The target is an Mtc1 family protein from Streptomyces.

Target sequence: MAWTWRFETADGSETTPAVTPEEFTTQGDAESWIGEYWKELLEGGTERVKLSDDSGTELYAMSLREALDA

Starting minibinder sequence: SRRYKLLVKADGLFFWFEIAADKNVEVVAFRVKGAEPVVRVPEDFDIELDDELIEKLVSKVDDEKTREEVRELIRKFAEKRRNQ

Here is the predicted structure of the unmutated complex.
Amino acid sequence: MAWTWRFETADGSETTPAVTPEEFTTQGDAESWIGEYWKELLEGGTERVKLSDDSGTELYAMSLREALDA
Amino acid sequence: SRRYKLLVKADGLFFWFEIAADKNVEVVAFRVKGAEPVVRVPEDFDIELDDELIEKLVSKVDDEKTREEVRELIRKFAEKRRNQ
């Protein structure tokens, strides 16, 4: 079972991320990874990330440009 | 210093909480589409989510409606973990 991220520019085109992820064995690890590296990804040109499960089904997308600090 | 991550999706937001060893909490949130409400932790999460910690977490959420949803989600998650 593998969870993967697709990295996109603002226009929806796939881009090469500044930080290369490994495949993740749990959704929680995949999601934790975004929280760790989202600033580097954004600075490197990634503006949206899409999570897919091991069947290739897209689960959701989120925009890194609209991050809200507490 | 050890840090723990707690992930909460609620109300169109994905909250990424980081809990320091001294129980200081920081949060960042992302707008998200297509996500079901859920609480998740990475595999290395091994701390207890007691009521004191839950209140620290939810206090970082400004909107009252969203805060109540996040509190309920975390409380249910904590009870589930305790019963396993």

All structures and binding effects described here are computed, and however reasonable they seem, none has been measured.

The first design makes two mutations in the binder, K5Y and D62K, and is predicted to boost binding. In strand 1, Lys5 touches the target's Ser32 and forms a salt bridge with its Glu36. Tyr5 instead lies along that helix, hydrogen bonding to the backbone of Gly35 and Glu36. In a binder loop, Lys62 reaches the target's terminal Asp69 and Ala70, whereas Asp62 has no stable contact. Neither mutation can be credited alone, and both pass into the current lead.

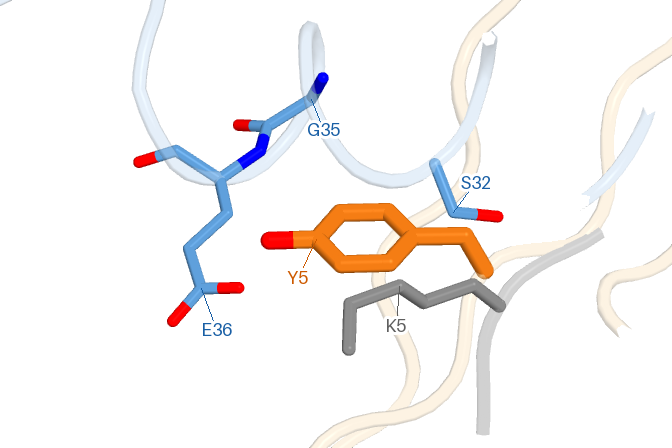
K5Y is shown beside target Ser32, Gly35 and Glu36, with the old side chain gray, the new one orange and target residues blue. These views use one predicted model apiece and draw its polar contacts as dashes; only those that persist from model to model count as bonds in the text.

W16F, in strand 2, is predicted to boost binding greatly. Trp16 rests against the target's Glu31, Ile34, Gly35 and Met62 and hydrogen bonds to the Glu31 backbone. Phe16 gives up that bond but keeps the same neighbours, so the smaller ring may simply fit this largely nonpolar site better. This design becomes the current lead.

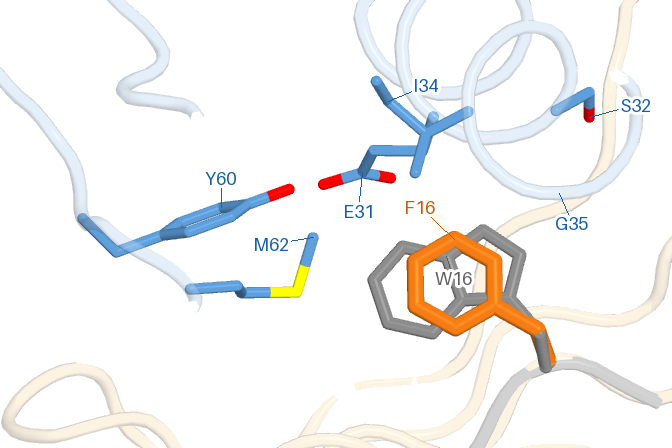
W16F is shown among target Glu31, Ser32, Ile34, Gly35, Tyr60 and Met62.

Pairing L7I with K23P is predicted to diminish binding sharply. Leu7, in strand 1, meets the target's Gly28 and Glu31, while Ile7 reaches only Glu31. Binder position 23 makes no lasting target contact in either form, but proline lacks a backbone amide hydrogen and could disturb strand 3. Either mutation may be responsible, and neither is kept.

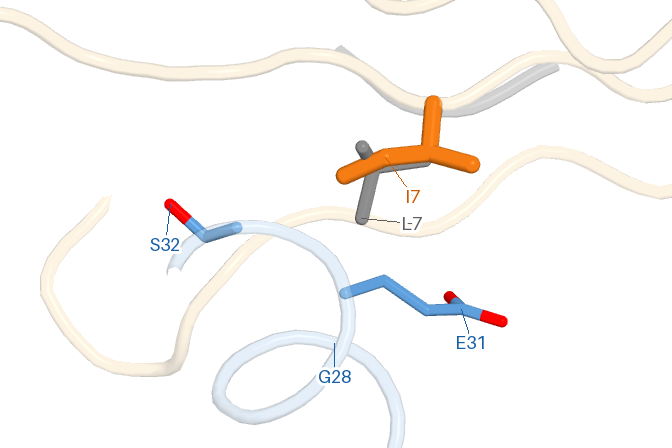
L7I is shown with target Gly28, Glu31 and Ser32.

The next design combines A29M and F30V in strand 3, and is predicted to diminish binding substantially. Met29 preserves the backbone hydrogen bond to target Leu68 and adds packing against Leu68 and Ala70. Phe30 spans the target's Trp38, Met62, Leu64 and Ala67, but Val30 misses Trp38 and Leu64. An underfilled hydrophobic site is a plausible cause, although the mutations are not separated. The current lead stands.

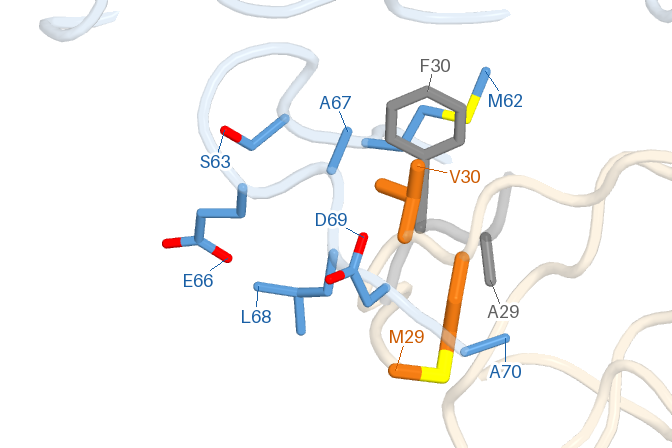
F30V and A29M appear beside target Met62, Ser63 and Glu66 through Ala70.

With F15D, in strand 2, predicted binding is greatly diminished. Phe15 leans on the target's Ala70, which Asp15 only grazes, and the binder's neighbouring Phe14 loses touch with target Glu31 and Met62. Aspartate is charged and forms strands poorly, so it may unsettle this stretch of the sheet. The mutation is dropped.

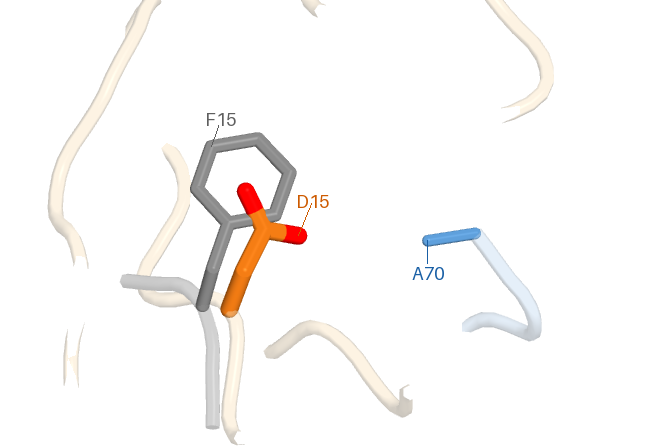
F15D is shown next to target Ala70.

Together, F14L and R40V are predicted to diminish binding severely. In strand 2, Phe14 covers the target's Glu31, Tyr60 and Met62, whereas Leu14 retains only Tyr60. In strand 4, Val40 still touches target Gln27 but cannot reproduce the salt bridge from Arg40 to target Glu31. Aromatic packing and charge pairing disappear together, leaving their shares of the loss unknown. Both mutations are set aside.

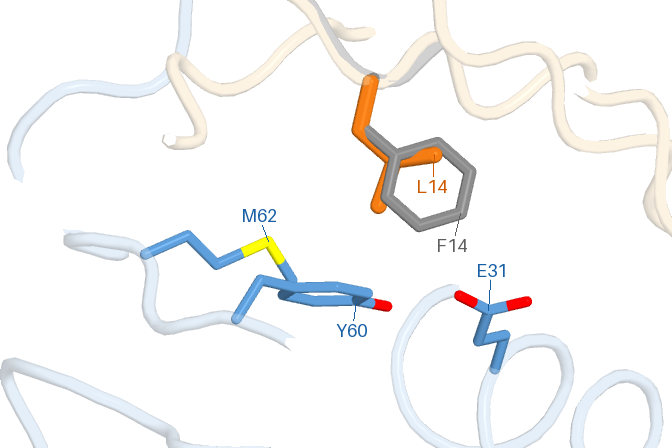
F14L is shown with target Glu31, Tyr60 and Met62.

Back in strand 2, F16N is predicted to diminish binding by a wide margin. Of the target residues around Phe16, Asn16 keeps Gly35 and loses Glu31, Ile34 and Met62. The binder's Tyr5 also loses its hydrogen bonds to the target backbone. Alongside the tryptophan result, this suggests a site that needs nonpolar bulk of about phenylalanine's size. Phe16 stays.

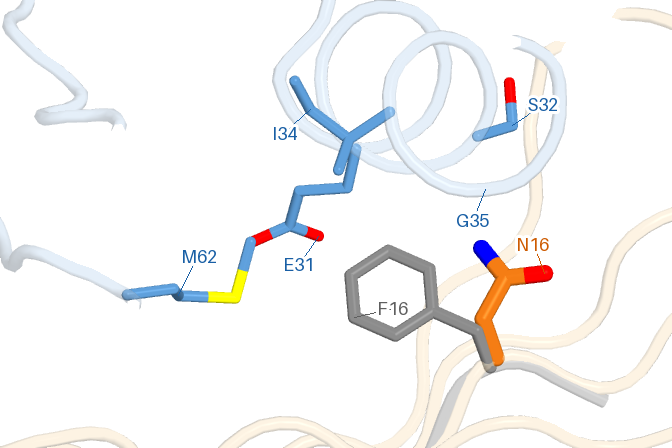
F16N is shown among target Glu31, Ser32, Ile34, Gly35 and Met62.

A design carrying L7T and K9F, both in strand 1, is predicted to diminish binding. Thr7 trades leucine's packing against target Gly28 and Glu31 for a hydrogen bond to Glu31. Phe9 meets target Tyr60, where Lys9 has no consistent partner. These gains apparently fail to offset the lost packing and the accompanying loss of the binder's Tyr5 hydrogen bonds, and the current lead is unchanged.

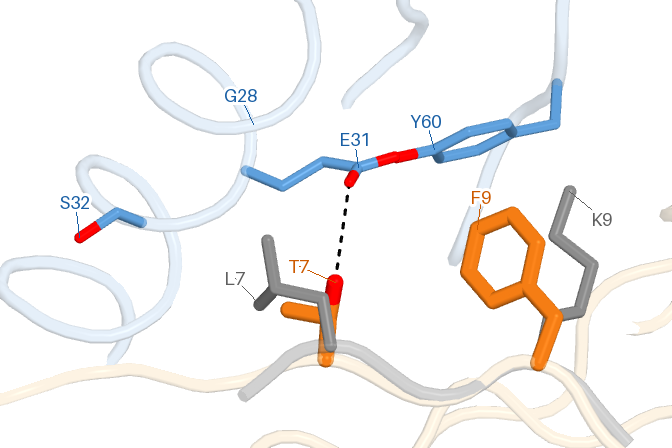
L7T and K9F appear with target Gly28, Glu31, Ser32 and Tyr60.

In strand 4, R40H is predicted to diminish binding. His40 remains against the target's Gln27, but the salt bridge to its Glu31 becomes a hydrogen bond. The binder's Lys9 now pairs with Glu31, without rescuing the design. A long, positive side chain at position 40 probably suits this acidic residue better than a shorter, mostly neutral ring, and Arg40 is retained.

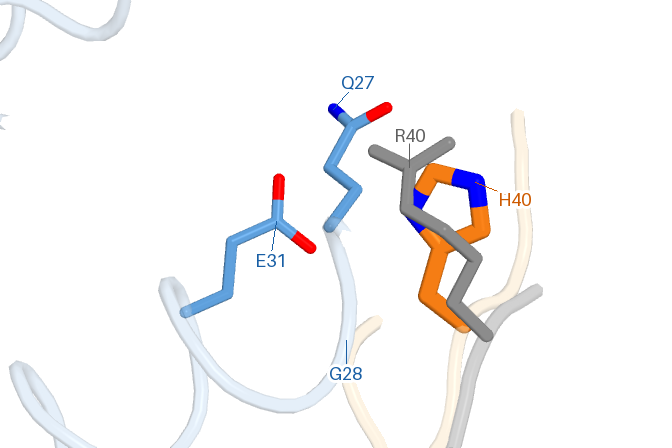
R40H is shown beside target Gln27, Gly28 and Glu31.

The loop mutations E43Q and K62R leave predicted binding about the same. Gln43 keeps glutamate's contacts with target Thr26 and Asp29 and adds side-chain hydrogen bonds to Thr25 and Asp29. Arg62 still holds target Ala70 but lacks lysine's salt bridge to Asp69. The effects may cancel, or each may be small, and neither mutation is carried forward.

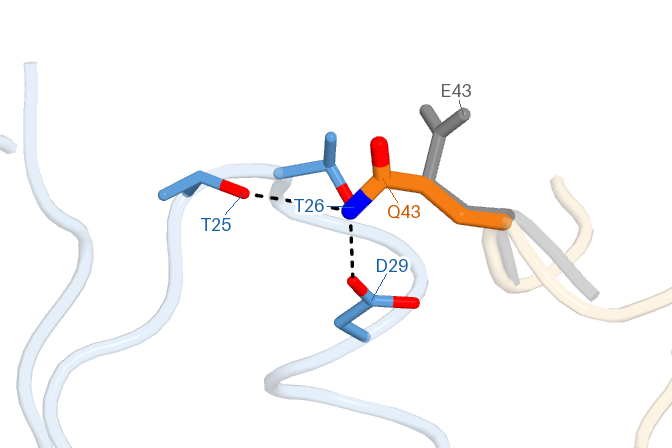
E43Q is shown with target Thr25, Thr26 and Asp29.

On its own, K62L is predicted to make little difference to binding. Lys62 forms a salt bridge with the target's Asp69 and a backbone hydrogen bond with its Ala70, while Leu62 has no persistent contact. This loop's hold on the target's tail therefore seems to contribute little. The first design's gain may come from Tyr5, from removing the binder's Asp62, or from both. The current lead keeps Lys62.

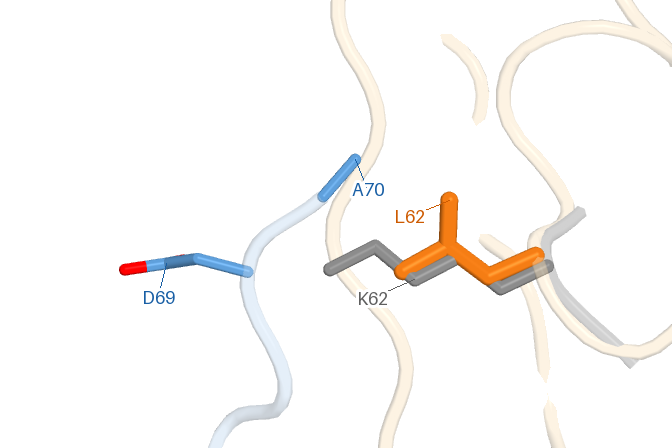
K62L is shown near target Asp69 and Ala70.

F30S, in strand 3, is predicted to diminish binding drastically. Phe30 sits among the target's Trp38, Met62, Leu64 and Ala67. With serine, the binder cannot be placed reliably on the target, so no new contacts can be described. This single mutation supports the inference that the site needs a large hydrophobic side chain, and Phe30 remains.

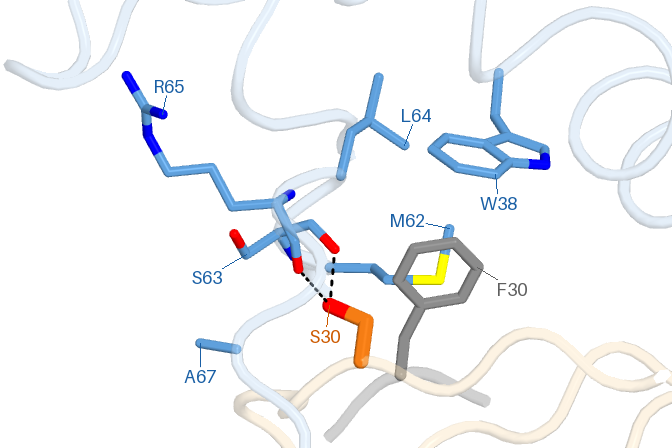
F30S is shown with target Trp38, Met62, Ser63, Leu64, Arg65 and Ala67.

Further along strand 3, K33E is predicted to boost binding. Lys33 has no stable contact in the current lead, whereas Glu33 pairs its backbone with that of target Ala61. The binder's Ala29 also switches backbone partner from target Leu68 to Ala67, and its Leu13 gains contact with target Ala70. Because the new hydrogen bonds involve the main chain, the charge reversal may act indirectly, by letting the strand align better. This design becomes the current lead.

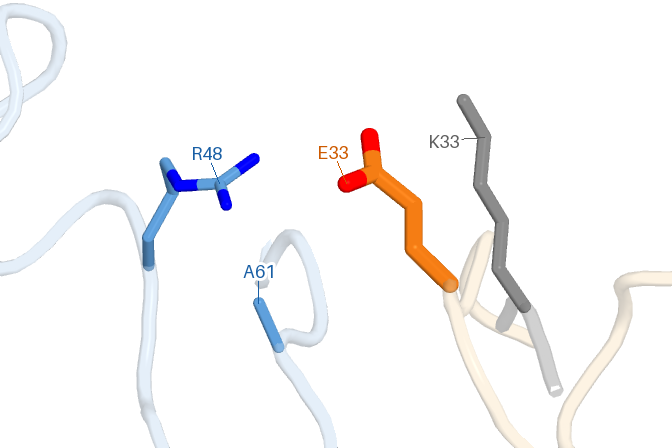
K33E is shown with target Arg48 and Ala61.

Predicted binding is essentially unchanged by L13F, in strand 2. Leu13 touches the target's Ala70, and Phe13 extends to Ala67 as well. Extra contact with a small side chain on the target's tail seems to be worth little, and the mutation is not adopted.

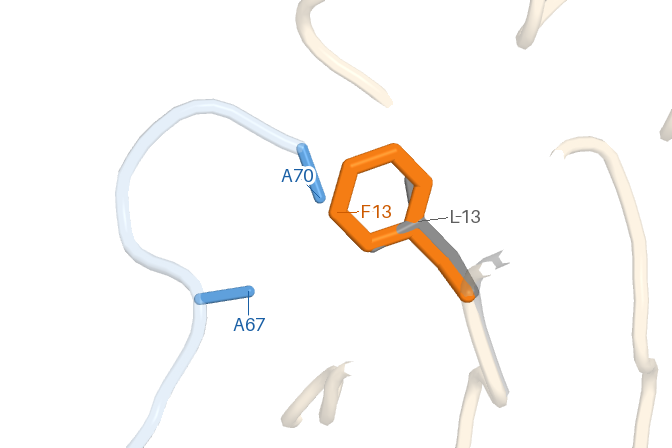
L13F is shown beside target Ala67 and Ala70.

The design with F15I is predicted to diminish binding. Ile15 loses the contact that Phe15 makes with target Ala70, and the binder's Lys62 no longer hydrogen bonds to the backbone of target Leu68. Isoleucine is hydrophobic and well suited to strands, so the ring's reach or shape probably matters too, a reading consistent with the aspartate result. Phe15 is kept.

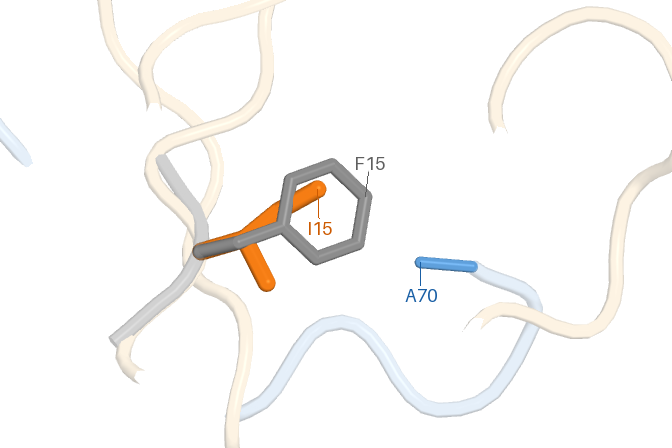
F15I is shown next to target Ala70.

R31Y, in strand 3, is predicted to leave binding much as it is. Arg31 and Tyr31 both pair with the backbone of the target's Ser63 and lie against its Ala67. The position appears to work mainly through its backbone, which both residues supply, and the current lead stands.

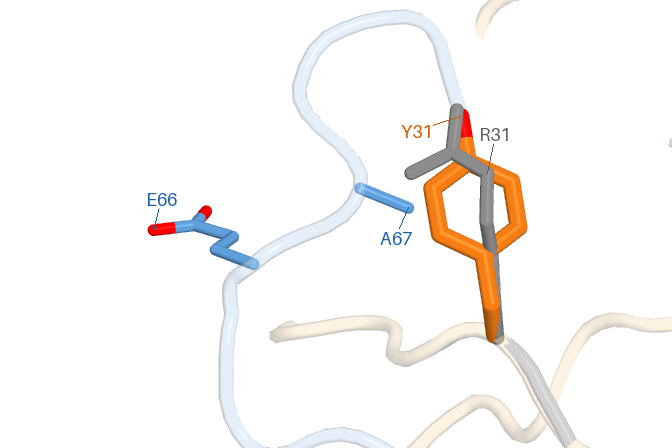
R31Y is shown with target Glu66 and Ala67.

The best design overall carries K5Y, W16F, K33E and D62K, a combination predicted to boost binding greatly over the start, with a confidently modelled interface.

Final sequence: SRRYYLLVKADGLFFFFEIAADKNVEVVAFRVEGAEPVVRVPEDFDIELDDELIEKLVSKVKDEKTREEVRELIRKFAEKRRNQ

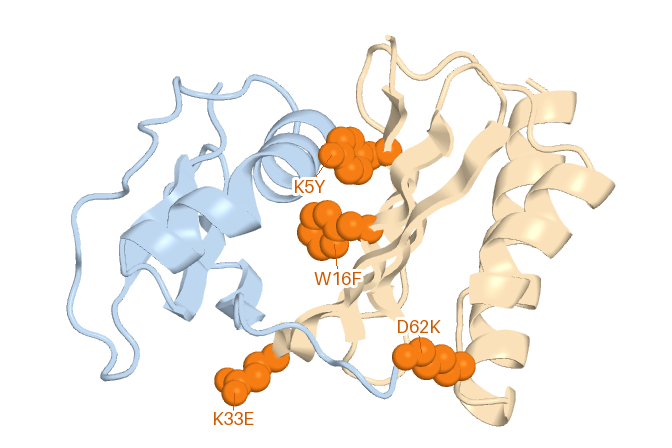
The final complex is shown with the target pale blue, the binder pale orange and the side chains that differ from the start as orange spheres.

For this target, the predictions favor a binder sheet that presents aromatic side chains. Binder Phe30 covers the target's Trp38, Met62 and Leu64, while binder Phe16, preferred to both tryptophan and asparagine, fits against target Ile34, Gly35 and Met62. Phenylalanine is also favored at position 15. The binder's Phe14, Leu7 and Tyr5 complete the packing along the target helix, although the evidence for them comes from paired mutations.

Around this core, the predictions favor binder Arg40 opposite target Glu31, and glutamate at position 33, with strand 3 pairing its backbone with the target's Ala61, Ser63 and Ala67. Binder positions 13, 31 and 62 tolerate the substitutions tried on the current lead, so added contacts need not mean stronger predicted binding. The changes to avoid are shrinking the central phenylalanines or making them polar, removing the positive charge at position 40 and, less certainly, placing a β-branched residue at position 7 or a proline within a strand.